Side-chain swaps in an antibody Fv modelled against ribonuclease VapC

The starting design was an antibody Fv that sat against a largely helical face of ribonuclease VapC, touching it with both the heavy chain (HC) and the light chain (LC). All structures here were modelled, so every effect on binding is a prediction rather than a measurement.

Target sequence: MTSGSALFDTNILIDLFSGRREAKQALEAWPPQNAISLITWMEVMVGAKKYHQEQRTRMALSTFNIINISQDIAERSVALRQEYKLKLPDAIILATAQLHRLELITRNTKDFAGIPGVVTPYELHPE

Starting design: VH: EVQLVQSGAEVKKPGSSVKVSCKASGYTFTKVLIHWVRQAPGQGLEWIGEIGNNDTEPNYNQKFKDRATLTVDKSTSTAYMELSSLRSEDTAVYYCAREEITYDGFTGMDIWGQGTLVTVSS VL: DIQMTQSPSSVSASVGDRVTITCKASQGIDLLLAWYQQKPGKSPKLLIYAADNLQSGVPSRFSDSGSGTDFTLTISSLQPEDFATYFCQQDFYNPYTFGGGTKVEIK

A model of the two together, with the target as the first chain:
Amino acid sequence: MTSGSALFDTNILIDLFSGRREAKQALEAWPPQNAISLITWMEVMVGAKKYHQEQRTRMALSTFNIINISQDIAERSVALRQEYKLKLPDAIILATAQLHRLELITRNTKDFAGIPGVVTPYELHPE
Amino acid sequence: EVQLVQSGAEVKKPGSSVKVSCKASGYTFTKVLIHWVRQAPGQGLEWIGEIGNNDTEPNYNQKFKDRATLTVDKSTSTAYMELSSLRSEDTAVYYCAREEITYDGFTGMDIWGQGTLVTVSS
Amino acid sequence: DIQMTQSPSSVSASVGDRVTITCKASQGIDLLLAWYQQKPGKSPKLLIYAADNLQSGVPSRFSDSGSGTDFTLTISSLQPEDFATYFCQQDFYNPYTFGGGTKVEIK
């Protein structure tokens, strides 16, 4: 049973918008006020423009709590990037989760290995 | 109960325009997309475009972009599809259909209007 | 545009038969495929979305398998109410194109 709120990483949303049931189930496992970073919004919208799905995708993203990048998130992102050697988008997403006391939900086990508050709800296997 | 009720059949001359209405009842302040799909006699289905129930730019099939206009009147819960420069090949049943948008991802068109026959003949 | 090719165009079957309908996309569409049922004079009805999600109220005898470009709708035991025309649709890339339809008829 999940009792806390969650922040969903970009790869979970990409899986969701690709039609993957595993992503839908992962979102349903947490309370309905799901959060995403503004970075995730941006990354998803780049794909939506590529496939000419902007309107549909923008509406779907608006159902999430979209968390902007505050100065506090920016400062923590710098520290997390240095400490864990994260790419800057990942560091911003992790900082957002930490400062808002959210569990970070991601398939990225490699880059987030050993970091507290990170949950991997499923794995995708090669066909 | 959510229903989509469309305006009645129309007979039009080539070169004119038609505006089909699609009135929603029973749905509330959820986020929805209204899709427009047509079906020519004896033919398959063709997607025309989609529009949100507020504030979003319509998304058109490029084939119709220069001739189709999708609008929504939120105060009456009514979507409209206007098709201009009509030709005989535009003769079809025109459907509106709802897609409810939630955090669960894309679902598809779960509620359809009854269809509006538009006949274009000289 | 992504072309959606359905086969067969029609099938004659008896109540209780297993019916399969294939849908092939001209390029990859991930899992973004829906199936619709249409009876004469009626609007289409959503059966399956995102390849393997059964719409609420649709009987479990309807299922889909496949991903990428090749998808198959299966009706495991055909019932009298299943005689209709079936369409696939991709919603991966604008325009969201439909297959040509498959008519399922009483043998």

Numbering is sequential along each chain and follows no antibody scheme. Binder residues carry an HC or LC label, and unlabelled residues belong to VapC. CDR-H3 reached from Phe17 and Lys24 across to Thr63 and Phe64, while CDR-L1 lay along Ser18 to Arg20 and CDR-L3 along Tyr51 to Gln53. The chains met at Arg56, which formed salt bridges with HC Glu99 and LC Asp91. Each variant was made from, and compared with, the best design so far, called the reference.

The first variant carried HC F106D, replacing a CDR-H3 ring that rested on Phe17, Arg56 and Thr57. Computed binding went down. The aspartate only grazed Arg56, and LC Asp91 lost its packing and backbone hydrogen bond to that arginine, although HC Glu50 gained a salt bridge to it. A short, charged side chain probably could not cover the surface that the ring had buried.

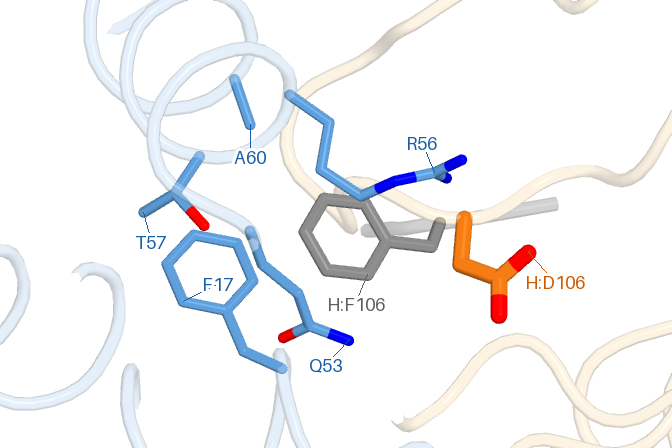
HC F106D near target Phe17, Arg56 and Thr57, with the old side chain in gray, the new one in orange and target residues in blue. Each close-up shows one of several predicted models, with close polar atoms joined by dashes; a bond that most other predictions lack is treated as absent in the text.

The next variant combined HC I101L, HC F106L and LC D91I. HC Ile101 had touched Met59 and Ala60, while HC Phe106 and LC Asp91 both lay against Arg56. Together the swaps lowered computed binding. HC Leu101 kept only Met59, HC Leu106 kept only Phe17, and LC Ile91 retained just a backbone hydrogen bond to Gln53. A looser hold on Arg56 was a plausible cause, despite a new salt bridge from HC Glu50, but no single swap could be blamed.

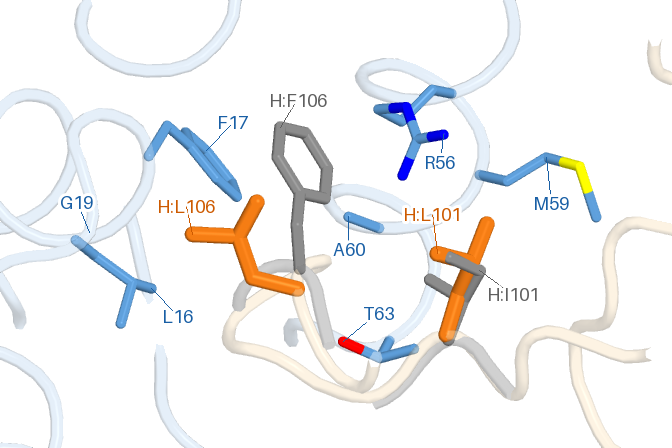
HC F106L and HC I101L with target Phe17, Arg56, Met59 and Ala60.

HC Y103T was paired with LC D52E. The tyrosine had leaned on Leu27 and Phe64, with a backbone hydrogen bond to Thr63, and the CDR-L2 aspartate had formed a salt bridge with Arg21. Computed binding stayed about level, and the starting design remained the reference. HC Thr103 settled against Thr63 and Phe64, while LC Glu52 kept a backbone hydrogen bond to Arg21 without the salt bridge. Neither the ring nor that bridge appeared essential.

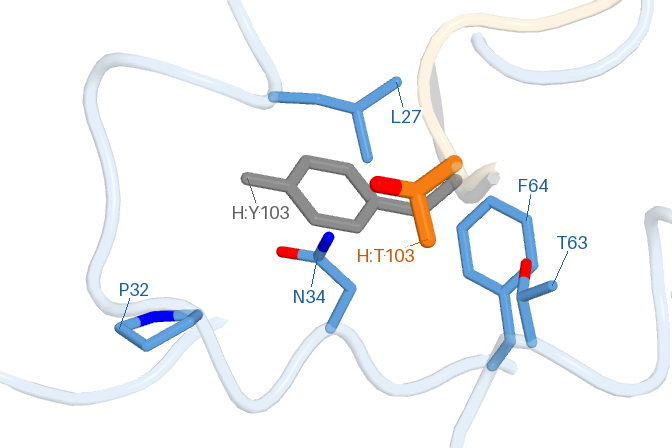
HC Y103T with target Leu27, Thr63 and Phe64.

Another variant brought together HC L33Y, HC D104L and LC L31G. HC Leu33 had contacted Arg56 and Met59, HC Asp104 had lain on Lys24 near the like-charged Glu28, and LC Leu31 had covered Gly19 and Arg20. There was little change in computed binding, and the swaps were set aside. HC Tyr33 added Gln55, and HC Leu104 met Lys24, Leu27 and Glu28 without the charge conflict, but LC Gly31 held only its backbone hydrogen bond to Ser18. Gains and losses may have cancelled.

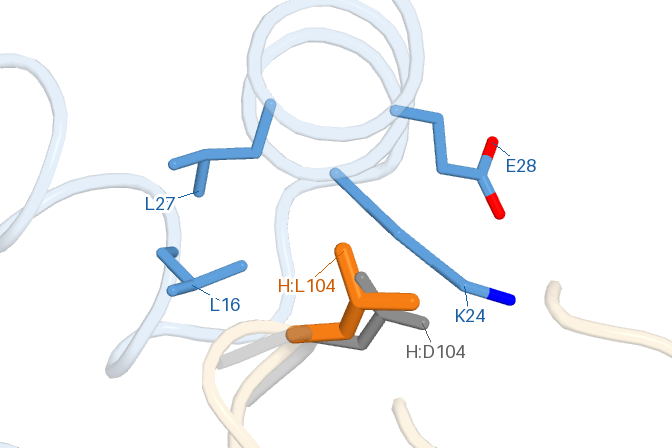
HC D104L with target Lys24, Leu27 and Glu28.

The single swap HC Y103K replaced the CDR-H3 tyrosine that lay against Leu27 and Phe64. Computed binding went up, and this variant became the reference. The lysine ran along Asn34, Thr63 and Phe64 and hydrogen-bonded to the backbone of Pro32. Elsewhere, HC Glu57 gained a backbone hydrogen bond to Gln55. Lysine may have suited this setting because its long carbon chain can pack while its amine reaches backbone carbonyls in the target loop.

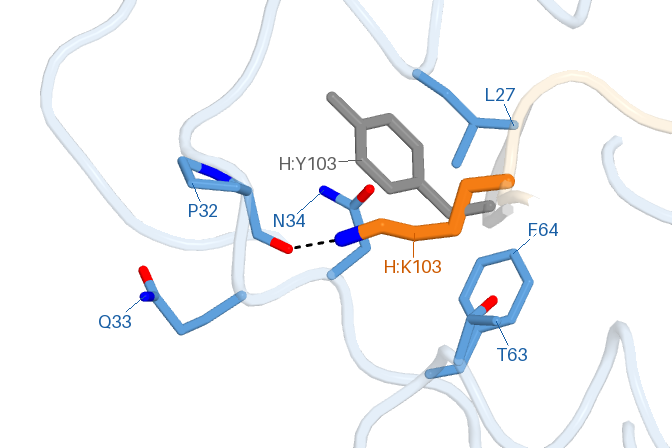
HC Y103K with target Leu27, Pro32, Asn34, Thr63 and Phe64.

HC G52M and HC E99D then altered a CDR-H2 glycine in faint contact with Gln55 and Met59, and the glutamate paired with Arg56. This variant showed a drop in computed binding. HC Met52 rested on Met59 and HC Asp99 preserved the salt bridge, but HC Lys103 lost Pro32 and Asn34, and HC Lys31 lost Thr63. The added bulk or the shorter acid may have shifted the heavy-chain loops, since contacts at the swapped positions did not explain the drop.

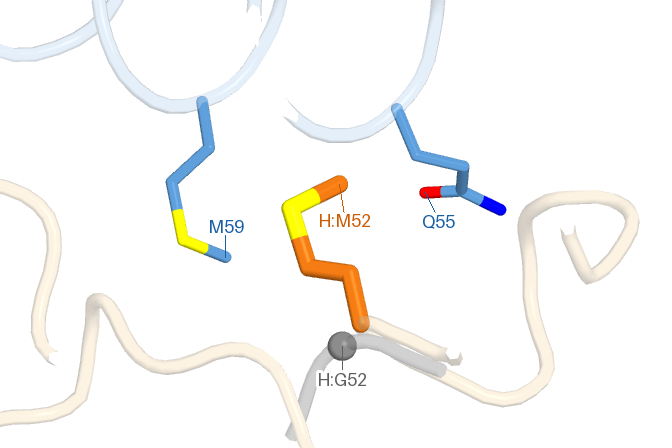
HC G52M with target Gln55 and Met59.

HC N59E came with HC F106I. The CDR-H2 asparagine had hydrogen-bonded to the backbone of His52, and the phenylalanine had spanned Phe17, Arg56 and Thr57. Computed binding fell. HC Glu59 bonded to the backbone of Gln55 instead and sat near the negative Glu54, while HC Ile106 reached only Arg56. Either repulsion or lost packing could have been responsible, the latter agreeing with the earlier swaps of HC Phe106.

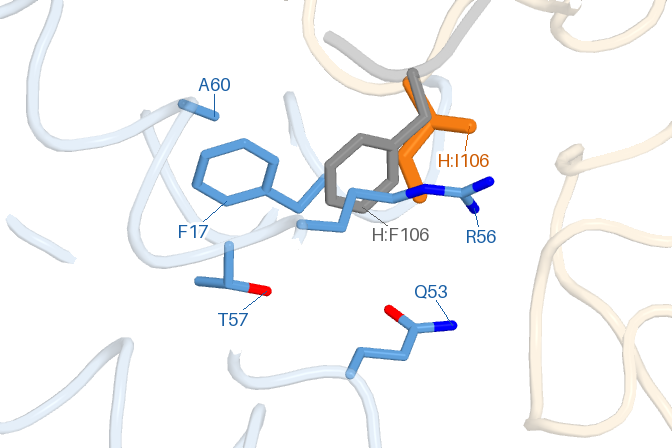
HC F106I with target Phe17, Arg56 and Thr57.

HC K31T and HC K103N exchanged two lysines, the first lying across Met59, Ser62 and Thr63, the second reaching Pro32, Asn34, Thr63 and Phe64. The pair left computed binding roughly where it was and was not kept. HC Thr31 touched only Met59. HC Asn103 hydrogen-bonded to Asn34, made a backbone bond to Thr63 and stayed against Phe64, suggesting that a shorter polar residue could find substitute partners there.

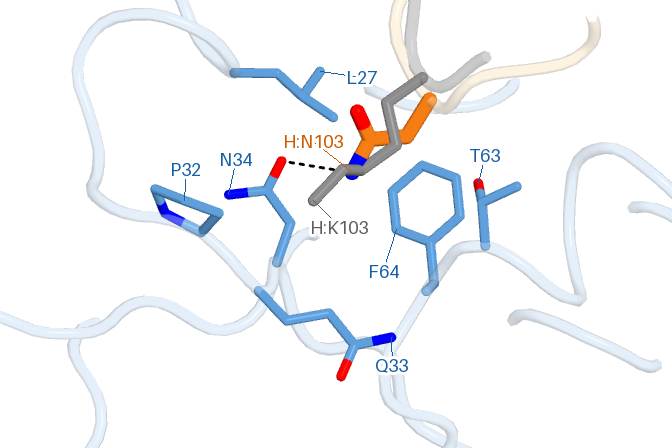
HC K103N with target Pro32, Asn34, Thr63 and Phe64.

HC D104L was next combined with LC N94S. The aspartate had sat on Lys24 close to Glu28, and the CDR-L3 asparagine had touched His52 while pairing its backbone with that of Tyr51. Computed binding rose, and both swaps entered the reference. HC Leu104 lay against Lys24 and Glu28, and LC Ser94 kept the asparagine's contacts. Trading repulsion for packing on the carbon stems of these helical side chains was a likely contributor. However, the leucine was never tested alone and had brought no net gain with its earlier partners.

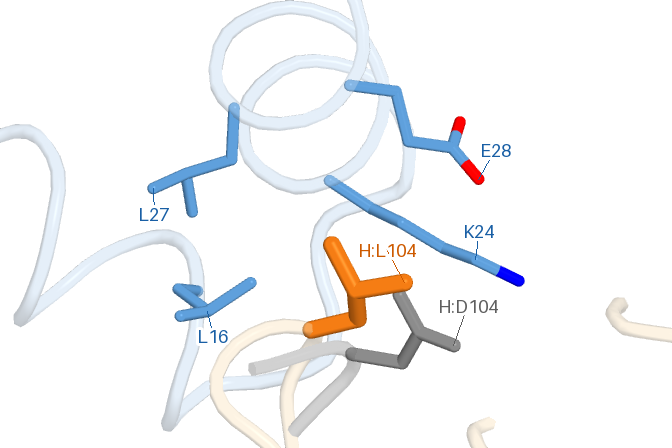
HC D104L with target Leu16, Lys24, Leu27 and Glu28.

LC D30G removed a CDR-L1 side chain that touched and hydrogen-bonded to Ser18. Computed binding held steady, and the reference kept its aspartate. The glycine made only slight contact with Ser18, so the original interaction probably contributed little, as is common for hydrogen bonds that compete with water.

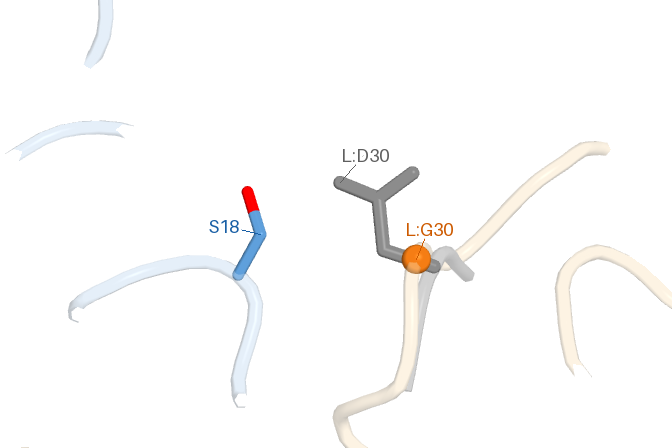
LC D30G with target Ser18.

HC K103Y restored the starting tyrosine in place of a lysine that now contacted Asn34 and Phe64, with a backbone hydrogen bond to Thr63. No clear shift in computed binding followed, so the lysine stayed. The tyrosine regained Leu27 and kept Phe64 and the backbone bond. Lysine's earlier advantage thus seemed to depend on its surroundings, which now included the neighbouring HC Leu104.

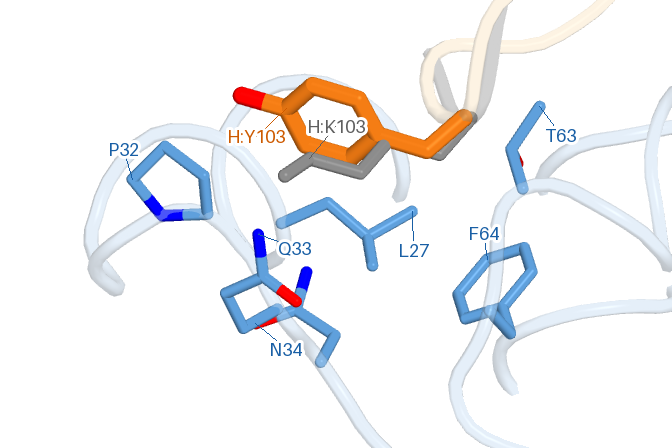
HC K103Y with target Leu27, Asn34, Thr63 and Phe64.

HC P58F changed a CDR-H2 proline that just brushed Gln55. Computed binding was essentially unchanged, and the swap was not carried forward. The phenylalanine also scarcely reached Gln55, suggesting that extra bulk here found little target surface to cover.

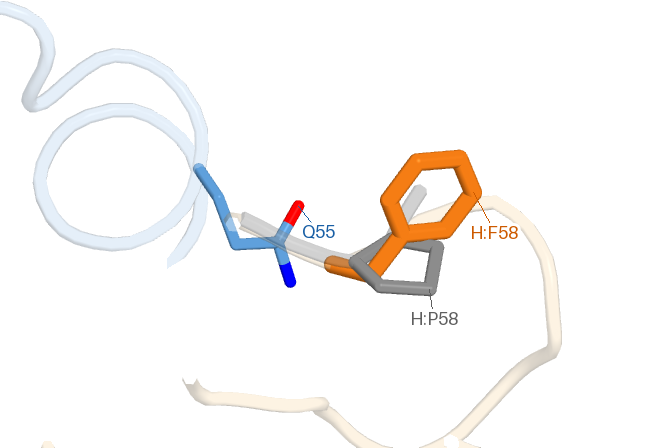
HC P58F with target Gln55.

HC I101F, LC L31R and LC L32N were made together. HC Ile101 had rested on Met59 and Ala60, LC Leu31 on Gly19 and Arg20, and LC Leu32 on Ser18. With these swaps computed binding went up, giving a new reference. HC Phe101 extended its packing to Arg56, while LC Arg31 and LC Asn32 kept the old contacts and added hydrogen bonds to the backbones of Gly19 and Phe17, respectively. Broader cover of the helix and polar partners for the target backbone may both have helped, though their shares could not be separated.

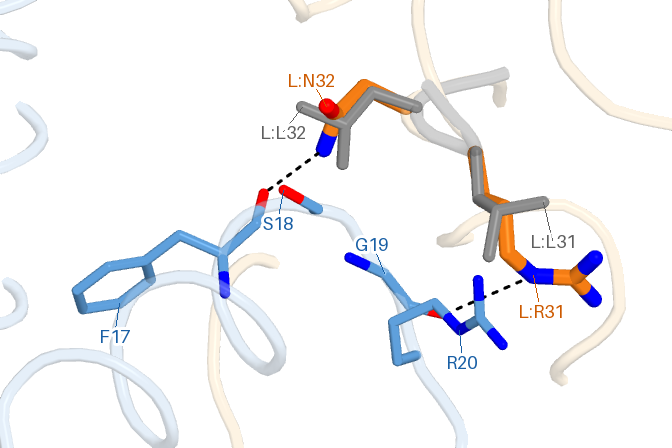
LC L31R and LC L32N with target Phe17, Ser18, Gly19 and Arg20.

A further variant carried HC K31L, HC T102A and LC Y93H. HC Lys31 had lain across Met59, Ser62 and Thr63, HC Thr102 had made a backbone hydrogen bond to Thr63, and LC Tyr93 had packed against Tyr51 and His52, hydrogen-bonding to the latter. Computed binding remained about the same, and the reference stood. HC Leu31 kept only Met59, HC Ala102 had no stable contact, and LC His93 packed without the hydrogen bond. The contacts did not explain why these losses cost so little.

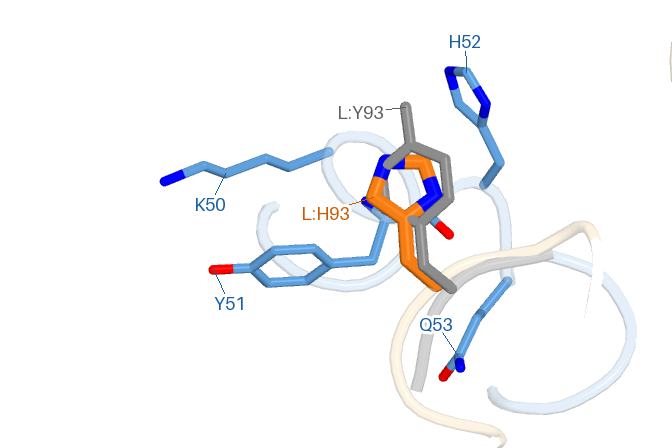
LC Y93H with target Lys50, Tyr51, His52 and Gln53.

The best design overall carried HC I101F, HC Y103K and HC D104L with LC L31R, LC L32N and LC N94S. Its computed binding was far above that of the start, and its interface was predicted with confidence.

Final design: VH: EVQLVQSGAEVKKPGSSVKVSCKASGYTFTKVLIHWVRQAPGQGLEWIGEIGNNDTEPNYNQKFKDRATLTVDKSTSTAYMELSSLRSEDTAVYYCAREEFTKLGFTGMDIWGQGTLVTVSS VL: DIQMTQSPSSVSASVGDRVTITCKASQGIDRNLAWYQQKPGKSPKLLIYAADNLQSGVPSRFSDSGSGTDFTLTISSLQPEDFATYFCQQDFYSPYTFGGGTKVEIK

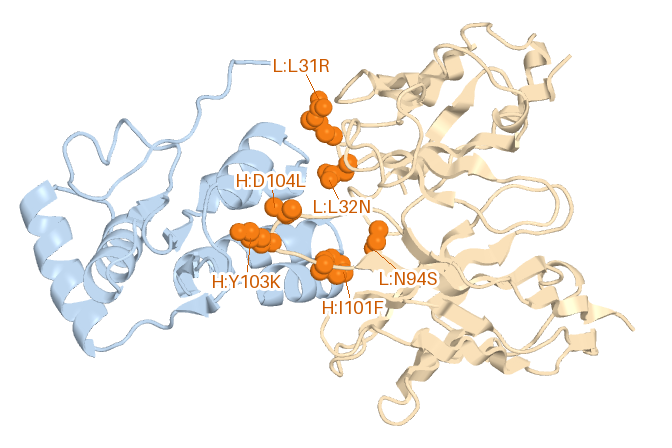
The final complex, with VapC in pale blue, the Fv in pale orange and side chains that differ from the start as orange spheres.

Against this face of VapC, the predictions favored enclosing Arg56 with acids at HC 99 and LC 91 and aromatic rings at HC 106 and HC 101. They also favored a nonpolar residue at HC 104, beside Lys24 and Glu28, and hydrogen-bond donors at LC 31 and LC 32 facing the target backbone, although most of these preferences came from combined swaps. CDR-L3 held Tyr51 to Gln53 throughout. HC 103 accepted several side chains able to hydrogen-bond and touch Phe64, with lysine ahead in only one setting, while the swaps at HC 31, HC 58 and LC 30 appeared to matter little. The predictions argued most consistently against replacing HC Phe106 and, more tentatively, against removing the LC 91 acid, placing acids near Glu28 or Glu54, or combining bulk at HC 52 with a shorter acid at HC 99.